The site on this target sets nonpolar and charged chemistry side by side. Exposed aromatic and aliphatic side chains offer a greasy surface, while an acidic residue and a basic residue nearby each call for a partner of opposite charge or, failing that, a polar one. A binder has to cover the first without leaving the second unanswered. The target is a minor tail protein, of which the chain shown may be a single domain, and the binder is a nanobody. No measured affinities support the outcomes given here; they are predictions, and the structures are computed models as well.

Target sequence: MSTTVIRAIGELTPPPPEPVAVQIVEVHASRIELRAGDQTISVATLFSRGPSWVVDPSIPGVPPCPAFLVTNRSEAIDALTQVGHIYVAAKTGEIK

Starting nanobody sequence: EVQLVESGGGLVQAGGSLRLSCVASGITIRNSLLAWYRQPPGNERDWVATIYRGLTDYADSVKGRFTVSRDNAKNTLYLQMNSLEPEDTATYYCWDERHDIWGQGTLVTVSS

A model of the two together, with the target as the first chain:
């Protein structure tokens, strides 16, 4: 099971929050989830019988984003990792 | 209670058409990966078609003849089956991956 921890620390002053962490959890061979603690943020699921995976990059409490296909499991993990980066950046309130 | 209910099965002559419906209750299918499977008599359940949002895929044996679609407002999954062949005879099931539930099945019999 692979777990990726993504952390962002804002450079402008609110007091430092506890680090925002997300992880990628392989629930089983056909389903992986991006999670923050116990909350599922986004999912990827084997589409049909494979090899393609559908990635749903939607985040709870935000209007749904379009789902898309990727060609293999590794690309699904990469896609969820990118969603994780966006989620962590949004939670820290980082200023560009 | 959460359930899926298939309907639209029946006896049809080869070359004919049928439209199957799968109505969900107790859940919404809007964000679910949905699929049709079929179980021919005496055989294992085989995958037929999948739909997730606007993305679809089909088993080679039905491609070009079957069309999966859904109506989120009616909370219903459909399977349009054209150019039916005797080997399409099976019990057809719908499946919702998100909720991991199956319907009870609807029997399709295709005669010569």
């Amino acid at each position: 099971m692979s777990t990726t921890v993504i952390r962002a620390i804002g450079e402008l002053t609110p007091p430092p929050p506890e680090p925002v962490a997300v992880q990628i959890v392989e629930v089983h061979a056909s389903r992986i989830e991006l999670r923050a603690g116990d909350q599922t943020i986004s999912v990827a699921t084997l589409f049909s019988r494979g090899p393609s995976w559908v990635v749903d990059p939607s985040i709870p409490g935000v209007p749904p984003c379009p789902a898309f296909l990727v060609t293999n499991r590794s690309e699904a993990i990469d896609a969820l990792t990118q969603v994780g980066h966006i989620y962590v950046a949004a939670k820290t309130g980082e200023i560009k | 209670e959460v359930q899926l209910v298939e309907s639209g099965g029946g006896l049809v002559q080869a070359g004919g058409s049928l439209r199957l419906s799968c109505v969900a209750s107790g859940i919404t299918i809007r964000n679910s990966l949905l699929a049709w499977y079929r179980q021919p008599p005496g055989n294992e359940r085989d995958w037929v078609a999948t739909i997730y949002r606007g993305l679809t895929d089909y088993a080679d044996s039905v491609k070009g003849r079957f069309t999966v679609s859904r109506d989120n407002a009616k909370n219903t999954l459909y399977l349009q089956m054209n150019s039916l062949e005797p080997e399409d005879t099976a019990t057809y099931y719908c499946w919702d991956e998100r909720h991991d539930i199956w319907g009870q099945g609807t029997l399709v019999t295709v005669s010569s």

Numbering runs sequentially along each chain, so nanobody positions do not follow antibody numbering schemes. In the starting model, the nanobody's CDR2 supplies most of the contacts. T50, L55 and D57 meet the target's F47 region, with L55 also reaching the target's F68 and L69, while Y52 and R53 sit near the target's D56 and A67. L33 in CDR1 touches F47, framework W47 lies against the target's S48 and R49, and E97 in CDR3 faces the target's R31. Each variant below is compared with the incumbent, the best design up to that point.

The first variant carries Y52V in CDR2. Y52V against the target: predicted unfavorable, so the incumbent stands. Y52 touches the target's V54, D56 and A67 and hydrogen-bonds to D56. V52 has no reliably modelled placement. Valine's side chain cannot hydrogen-bond, so the likely cost is an unanswered D56.

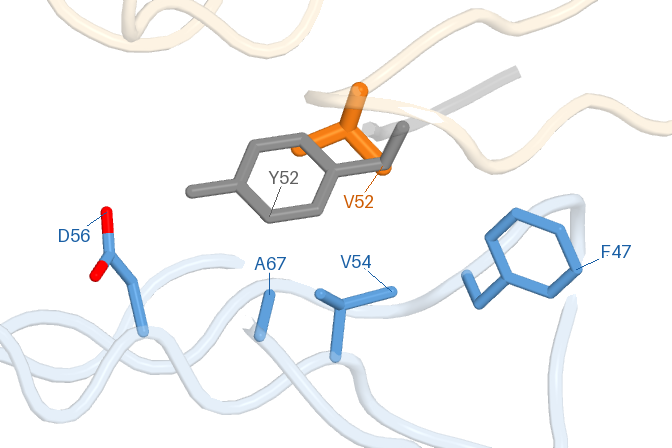
Close-up of Y52V near the target's V54, D56 and A67, with the old side chain in gray, the new one in orange and target residues in blue. These views use one predicted model apiece and draw its polar contacts as dashes; the description keeps to bonds found in a majority of the models.

The next variant carries E97L in CDR3. Here E97L is predicted to lower binding, and the incumbent is kept. E97 forms a salt bridge with the target's R31 and also touches T45. The model gives no dependable position for L97. Leucine is uncharged, and the loss of a partner for R31 probably accounts for the result.

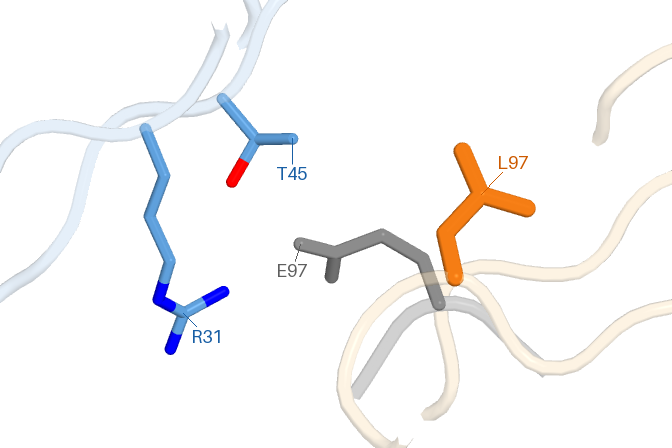
Close-up of E97L, laid onto the earlier design's pose, with the target's R31 and T45.

D57N changes a CDR2 acid to its neutral amide. After D57N, the affinity for the target is predicted to be lower, and D57 is retained. D57 lies against the target's F47 and S48 and hydrogen-bonds to S48. The placement of N57 is uncertain. Asparagine is close in size and still polar, which suggests that the negative charge itself matters, though the contacts do not show why.

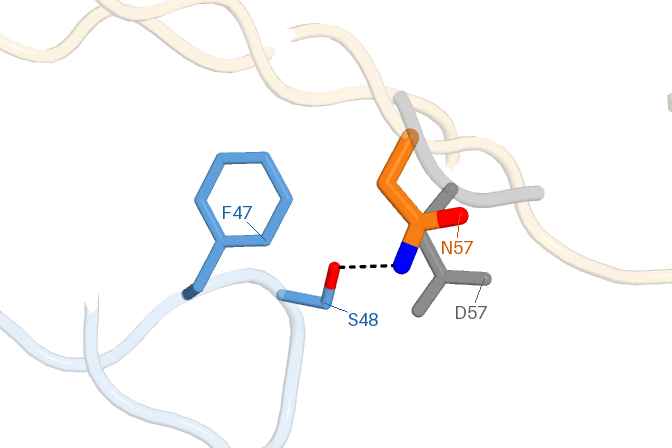
Close-up of D57N beside the target's F47 and S48.

L33F enlarges a nonpolar side chain in CDR1. L33F against the target: predicted unfavorable, leaving the incumbent unchanged. L33 rests on the target's F47, whereas F33 cannot be placed with confidence. Both residues are nonpolar, so lost greasiness is not the explanation; the greater bulk of phenylalanine may be poorly accommodated.

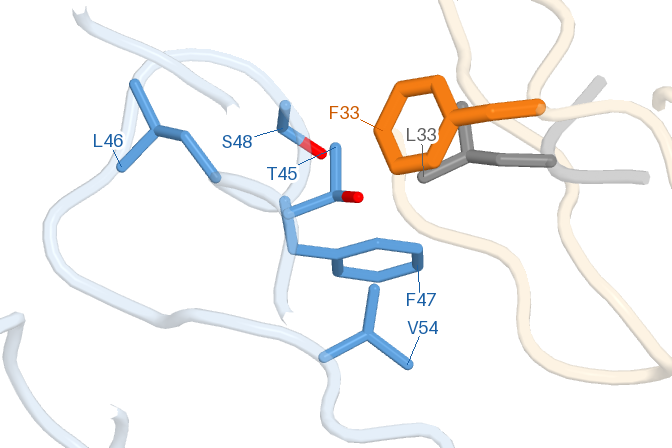
Close-up of L33F with the target's T45, L46, F47 and V54.

E97Y puts an aromatic residue at the CDR3 position. Here E97Y is predicted to lower binding, and E97 remains. The salt bridge to the target's R31 and the contact with T45 belong to glutamate; no trustworthy set of contacts replaces them for Y97. Tyrosine has a polar hydroxyl but no negative charge at ordinary pH, which may be too little to offer R31.

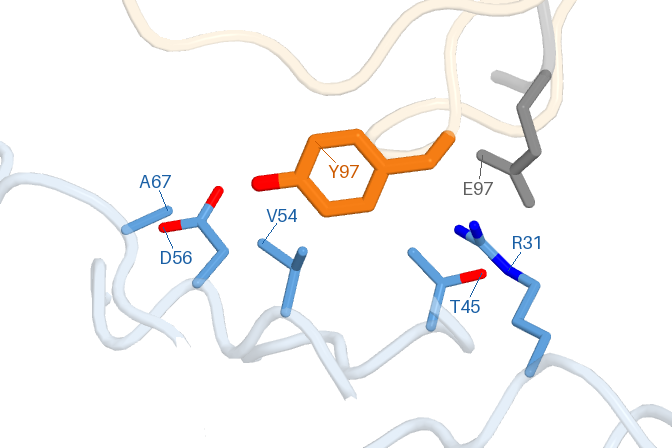
Close-up of E97Y with the target's R31 and T45.

Y52L returns to the CDR2 position facing the target's D56. After Y52L, the affinity for the target is predicted to be lower, so Y52 stays in the incumbent. The tyrosine's hydrogen bond to D56 accompanies its contacts with V54 and A67, and the model does not settle on a position for L52. Like valine, leucine is a purely hydrocarbon side chain, and it presumably leaves D56 without a polar partner.

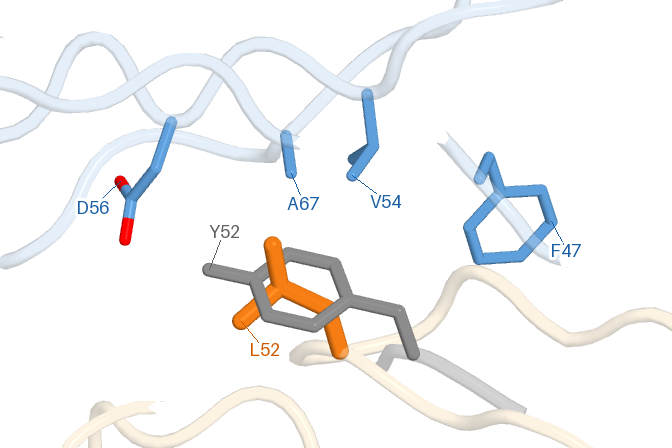
Close-up of Y52L near the target's V54, D56 and A67.

R53I replaces a basic CDR2 residue with a branched aliphatic one. R53I against the target: predicted unfavorable, and R53 is kept. The arginine forms a salt bridge with the target's D56, hydrogen-bonds to the backbone of C65 and touches A67. Contacts for I53 are not reliably resolved. Isoleucine can make neither polar interaction, a plausible reason for the loss.

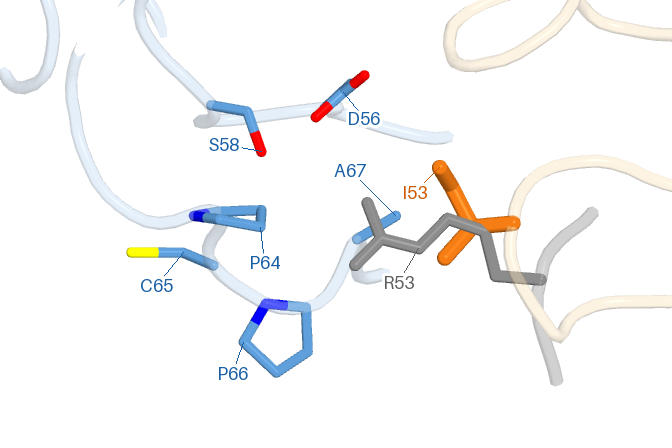
Close-up of R53I with the target's D56, C65 and A67.

L55K exchanges a nonpolar CDR2 side chain for a charged one. Here L55K is predicted to lower binding, and the incumbent is retained. L55 sits among the target's F47, F68 and L69, an entirely nonpolar group. K55 has no firm modelled position. A positive charge is costly to bury against such neighbors, which probably explains the outcome.

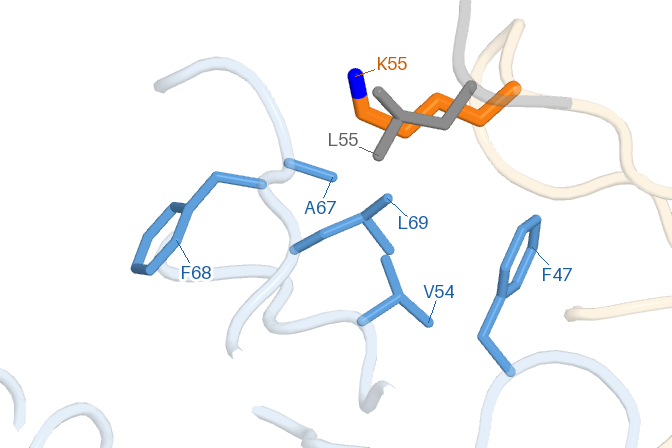
Close-up of L55K with the target's F47, F68 and L69.

H99N alters a CDR3 residue that has no steady contact with the target. After H99N, the affinity for the target is predicted to be about the same, and the incumbent keeps H99. N99 makes no steady contact either. With nothing at the interface gained or lost, a neutral result is unsurprising.

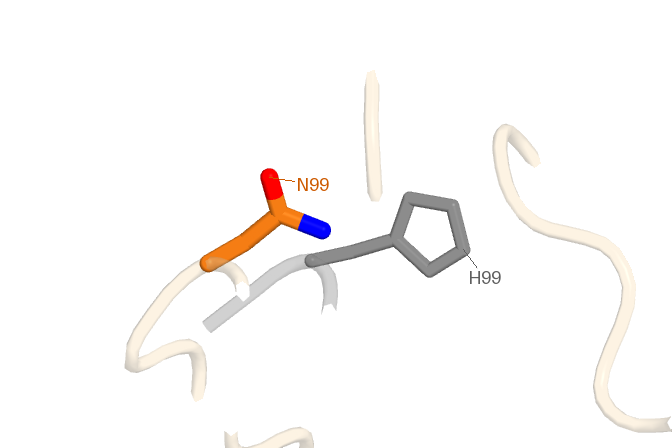
Close-up of H99N, with no target residue near enough to be drawn.

E97V places a small, branched nonpolar residue in CDR3. E97V against the target: predicted unfavorable, so E97 persists. Its salt bridge with the target's R31 and its contact with T45 have no confidently modelled counterpart at V97. As with leucine, the missing negative charge is the likeliest cause.

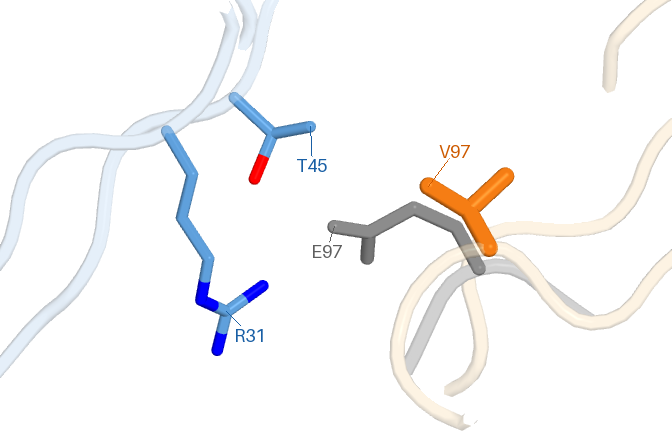
Close-up of E97V, laid onto the earlier design's pose, with the target's R31 and T45.

Y52K introduces a basic side chain at the CDR2 position. Here Y52K is predicted to raise binding by a large margin, and the substitution is carried forward in a new incumbent. Y52 hydrogen-bonds to the target's D56 and touches V54, D56 and A67. K52 keeps the V54 and D56 contacts and forms a salt bridge with D56, although the A67 contact is no longer seen. Pairing opposite charges probably suits this acid better than tyrosine's neutral hydrogen bond.

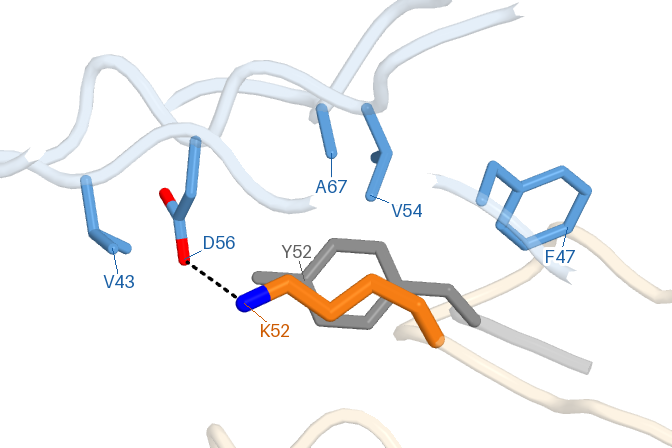
Close-up of Y52K with the target's V54, D56 and A67.

T50Y, tried with K52 in place, enlarges a small CDR2 residue. After T50Y, the affinity for the target is predicted to be far lower, and T50 is retained. In this incumbent T50 touches the target's F47, and the model offers no dependable arrangement for Y50. An aromatic ring might be expected to suit F47, so the likelier difficulty is tyrosine's much greater size.

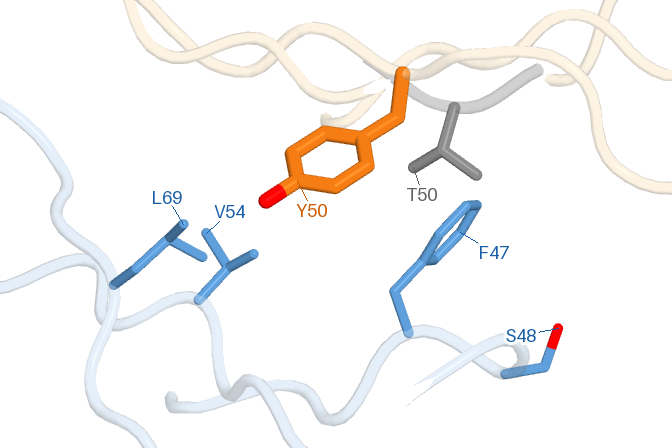
Close-up of T50Y with the target's F47, S48, V54 and L69.

E97H puts an imidazole at the CDR3 position. E97H against the target: predicted strongly unfavorable, and the incumbent is unchanged. E97 touches the target's R31 and T45 and holds its salt bridge with R31, while the placement of H97 remains unclear. Histidine is neutral or positively charged, never negative, and so is a poor match for arginine.

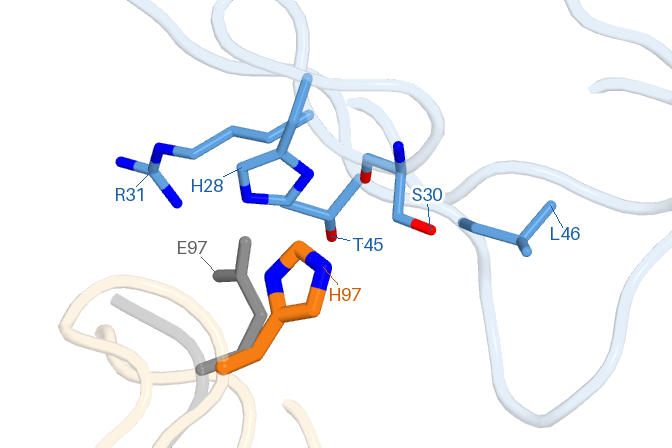
Close-up of E97H, laid onto the earlier design's pose, with the target's R31 and T45.

L33S makes the CDR1 position small and polar. Here L33S is predicted to lower binding greatly, so L33 stays. In the current incumbent L33 has only light contact with the target's T45, L46, F47 and V54, and S33 cannot be positioned reliably. Serine brings less nonpolar surface to this largely nonpolar patch, a probable part of the cost, though such slight contacts do not fully explain so large a drop.

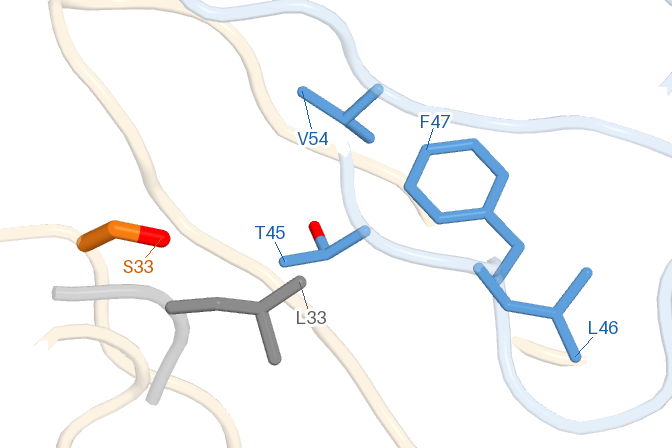
Close-up of L33S with the target's T45, L46, F47 and V54.

R53P places a rigid, nonpolar residue in CDR2. After R53P, the affinity for the target is predicted to be far lower, and R53 is kept. The arginine still has its salt bridge with the target's D56, its hydrogen bond to the C65 backbone and its contact with A67. P53 has no settled position. Proline's side chain, like isoleucine's, can form neither polar interaction, which likely contributes.

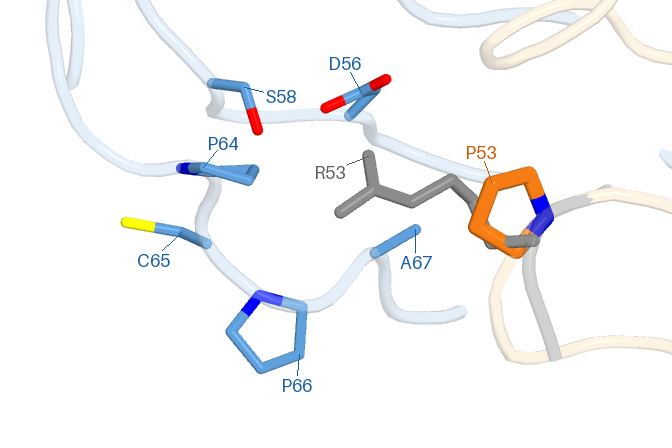
Close-up of R53P, laid onto the earlier design's pose, with the target's D56, C65 and A67.

L33Q gives the CDR1 position a longer polar side chain. L33Q against the target: predicted strongly unfavorable, and the incumbent retains L33. The leucine's light contacts with the target's T45, L46, F47 and V54 are not dependably replaced in the model. Glutamine is nearer to leucine in size than serine is, so polarity appears to be the shared problem.

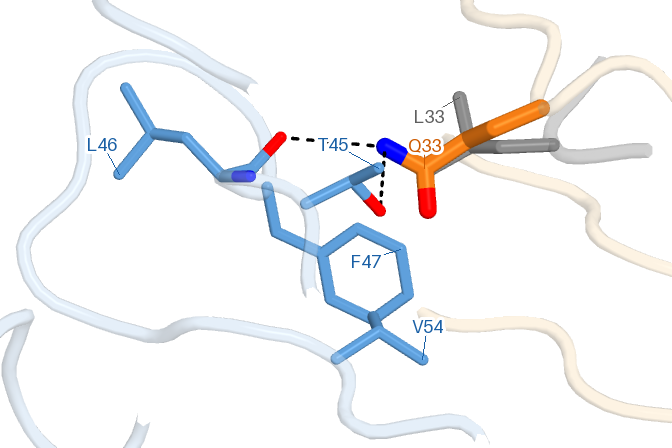
Close-up of L33Q with the target's T45, L46, F47 and V54.

R53Q substitutes a neutral polar side chain for the CDR2 arginine. Here R53Q is predicted to raise binding, and it joins Y52K in the new incumbent. R53 pairs with the target's D56, hydrogen-bonds to the C65 backbone and touches A67. Q53 gives up the first two interactions but keeps the A67 contact and hydrogen-bonds to the A67 backbone. K52 also gains contact with A67. Because K52 already supplies a positive charge to D56, a second one may be dispensable here.

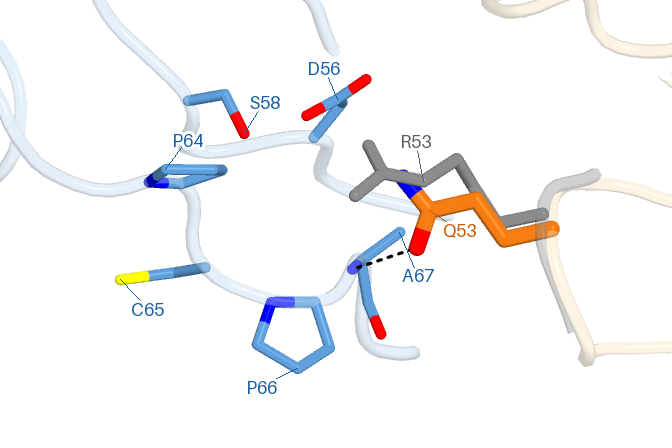
Close-up of R53Q with the target's D56, C65 and A67.

E97N sets a neutral amide at the CDR3 position. After E97N, the affinity for the target is predicted to be far lower, and E97 remains in the incumbent. The glutamate touches the target's R31 and T45 and forms a salt bridge with R31; N97 has no confident placement. Asparagine is polar but uncharged, so polarity alone seems insufficient opposite R31.

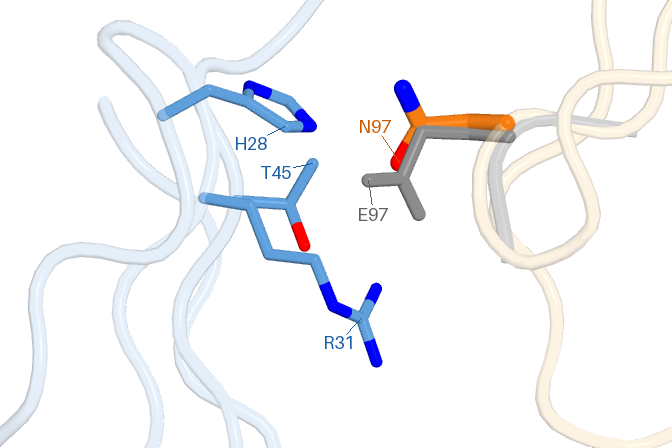
Close-up of E97N, laid onto the earlier design's pose, with the target's R31 and T45.

The best design overall is therefore the starting nanobody with Y52K and R53Q, predicted to bind far better than the start. Its modelled interface carries moderate confidence.

Final nanobody sequence: EVQLVESGGGLVQAGGSLRLSCVASGITIRNSLLAWYRQPPGNERDWVATIKQGLTDYADSVKGRFTVSRDNAKNTLYLQMNSLEPEDTATYYCWDERHDIWGQGTLVTVSS

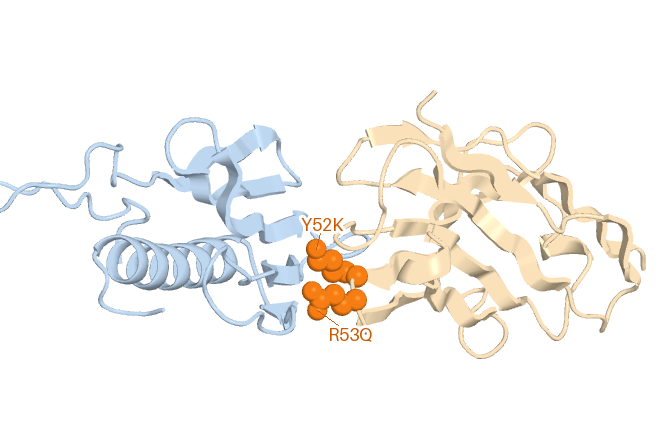
The whole final complex, with the target in pale blue, the nanobody in pale orange and the substituted side chains K52 and Q53 as orange spheres.

Taken together, the predictions favor a binder that meets this target's charges with opposite charges and its greasy patch with nonpolar side chains of suitable size. Position 52 favors a basic residue facing the target's D56: lysine outranks tyrosine, while valine and leucine fall below it. Position 97 favors glutamate opposite R31; leucine, tyrosine, valine, histidine and asparagine all do worse, and none of them brings a negative charge.

Position 53 favors a side chain able to hydrogen-bond. Glutamine surpasses arginine there, but only with K52 present, so its value beside Y52 is unknown; isoleucine and proline are both disfavored. Position 33 favors leucine over bulkier phenylalanine and over polar serine and glutamine. Position 55 favors a nonpolar residue against F47, F68 and L69, and a positive charge there is best avoided. Position 50 favors small threonine over tyrosine, and position 57 favors aspartate over asparagine, each on the evidence of a single substitution. Framework W47 touches S48 and R49 throughout but is never varied, so its importance remains open. Position 99, away from the interface, appears tolerant of the one change made there.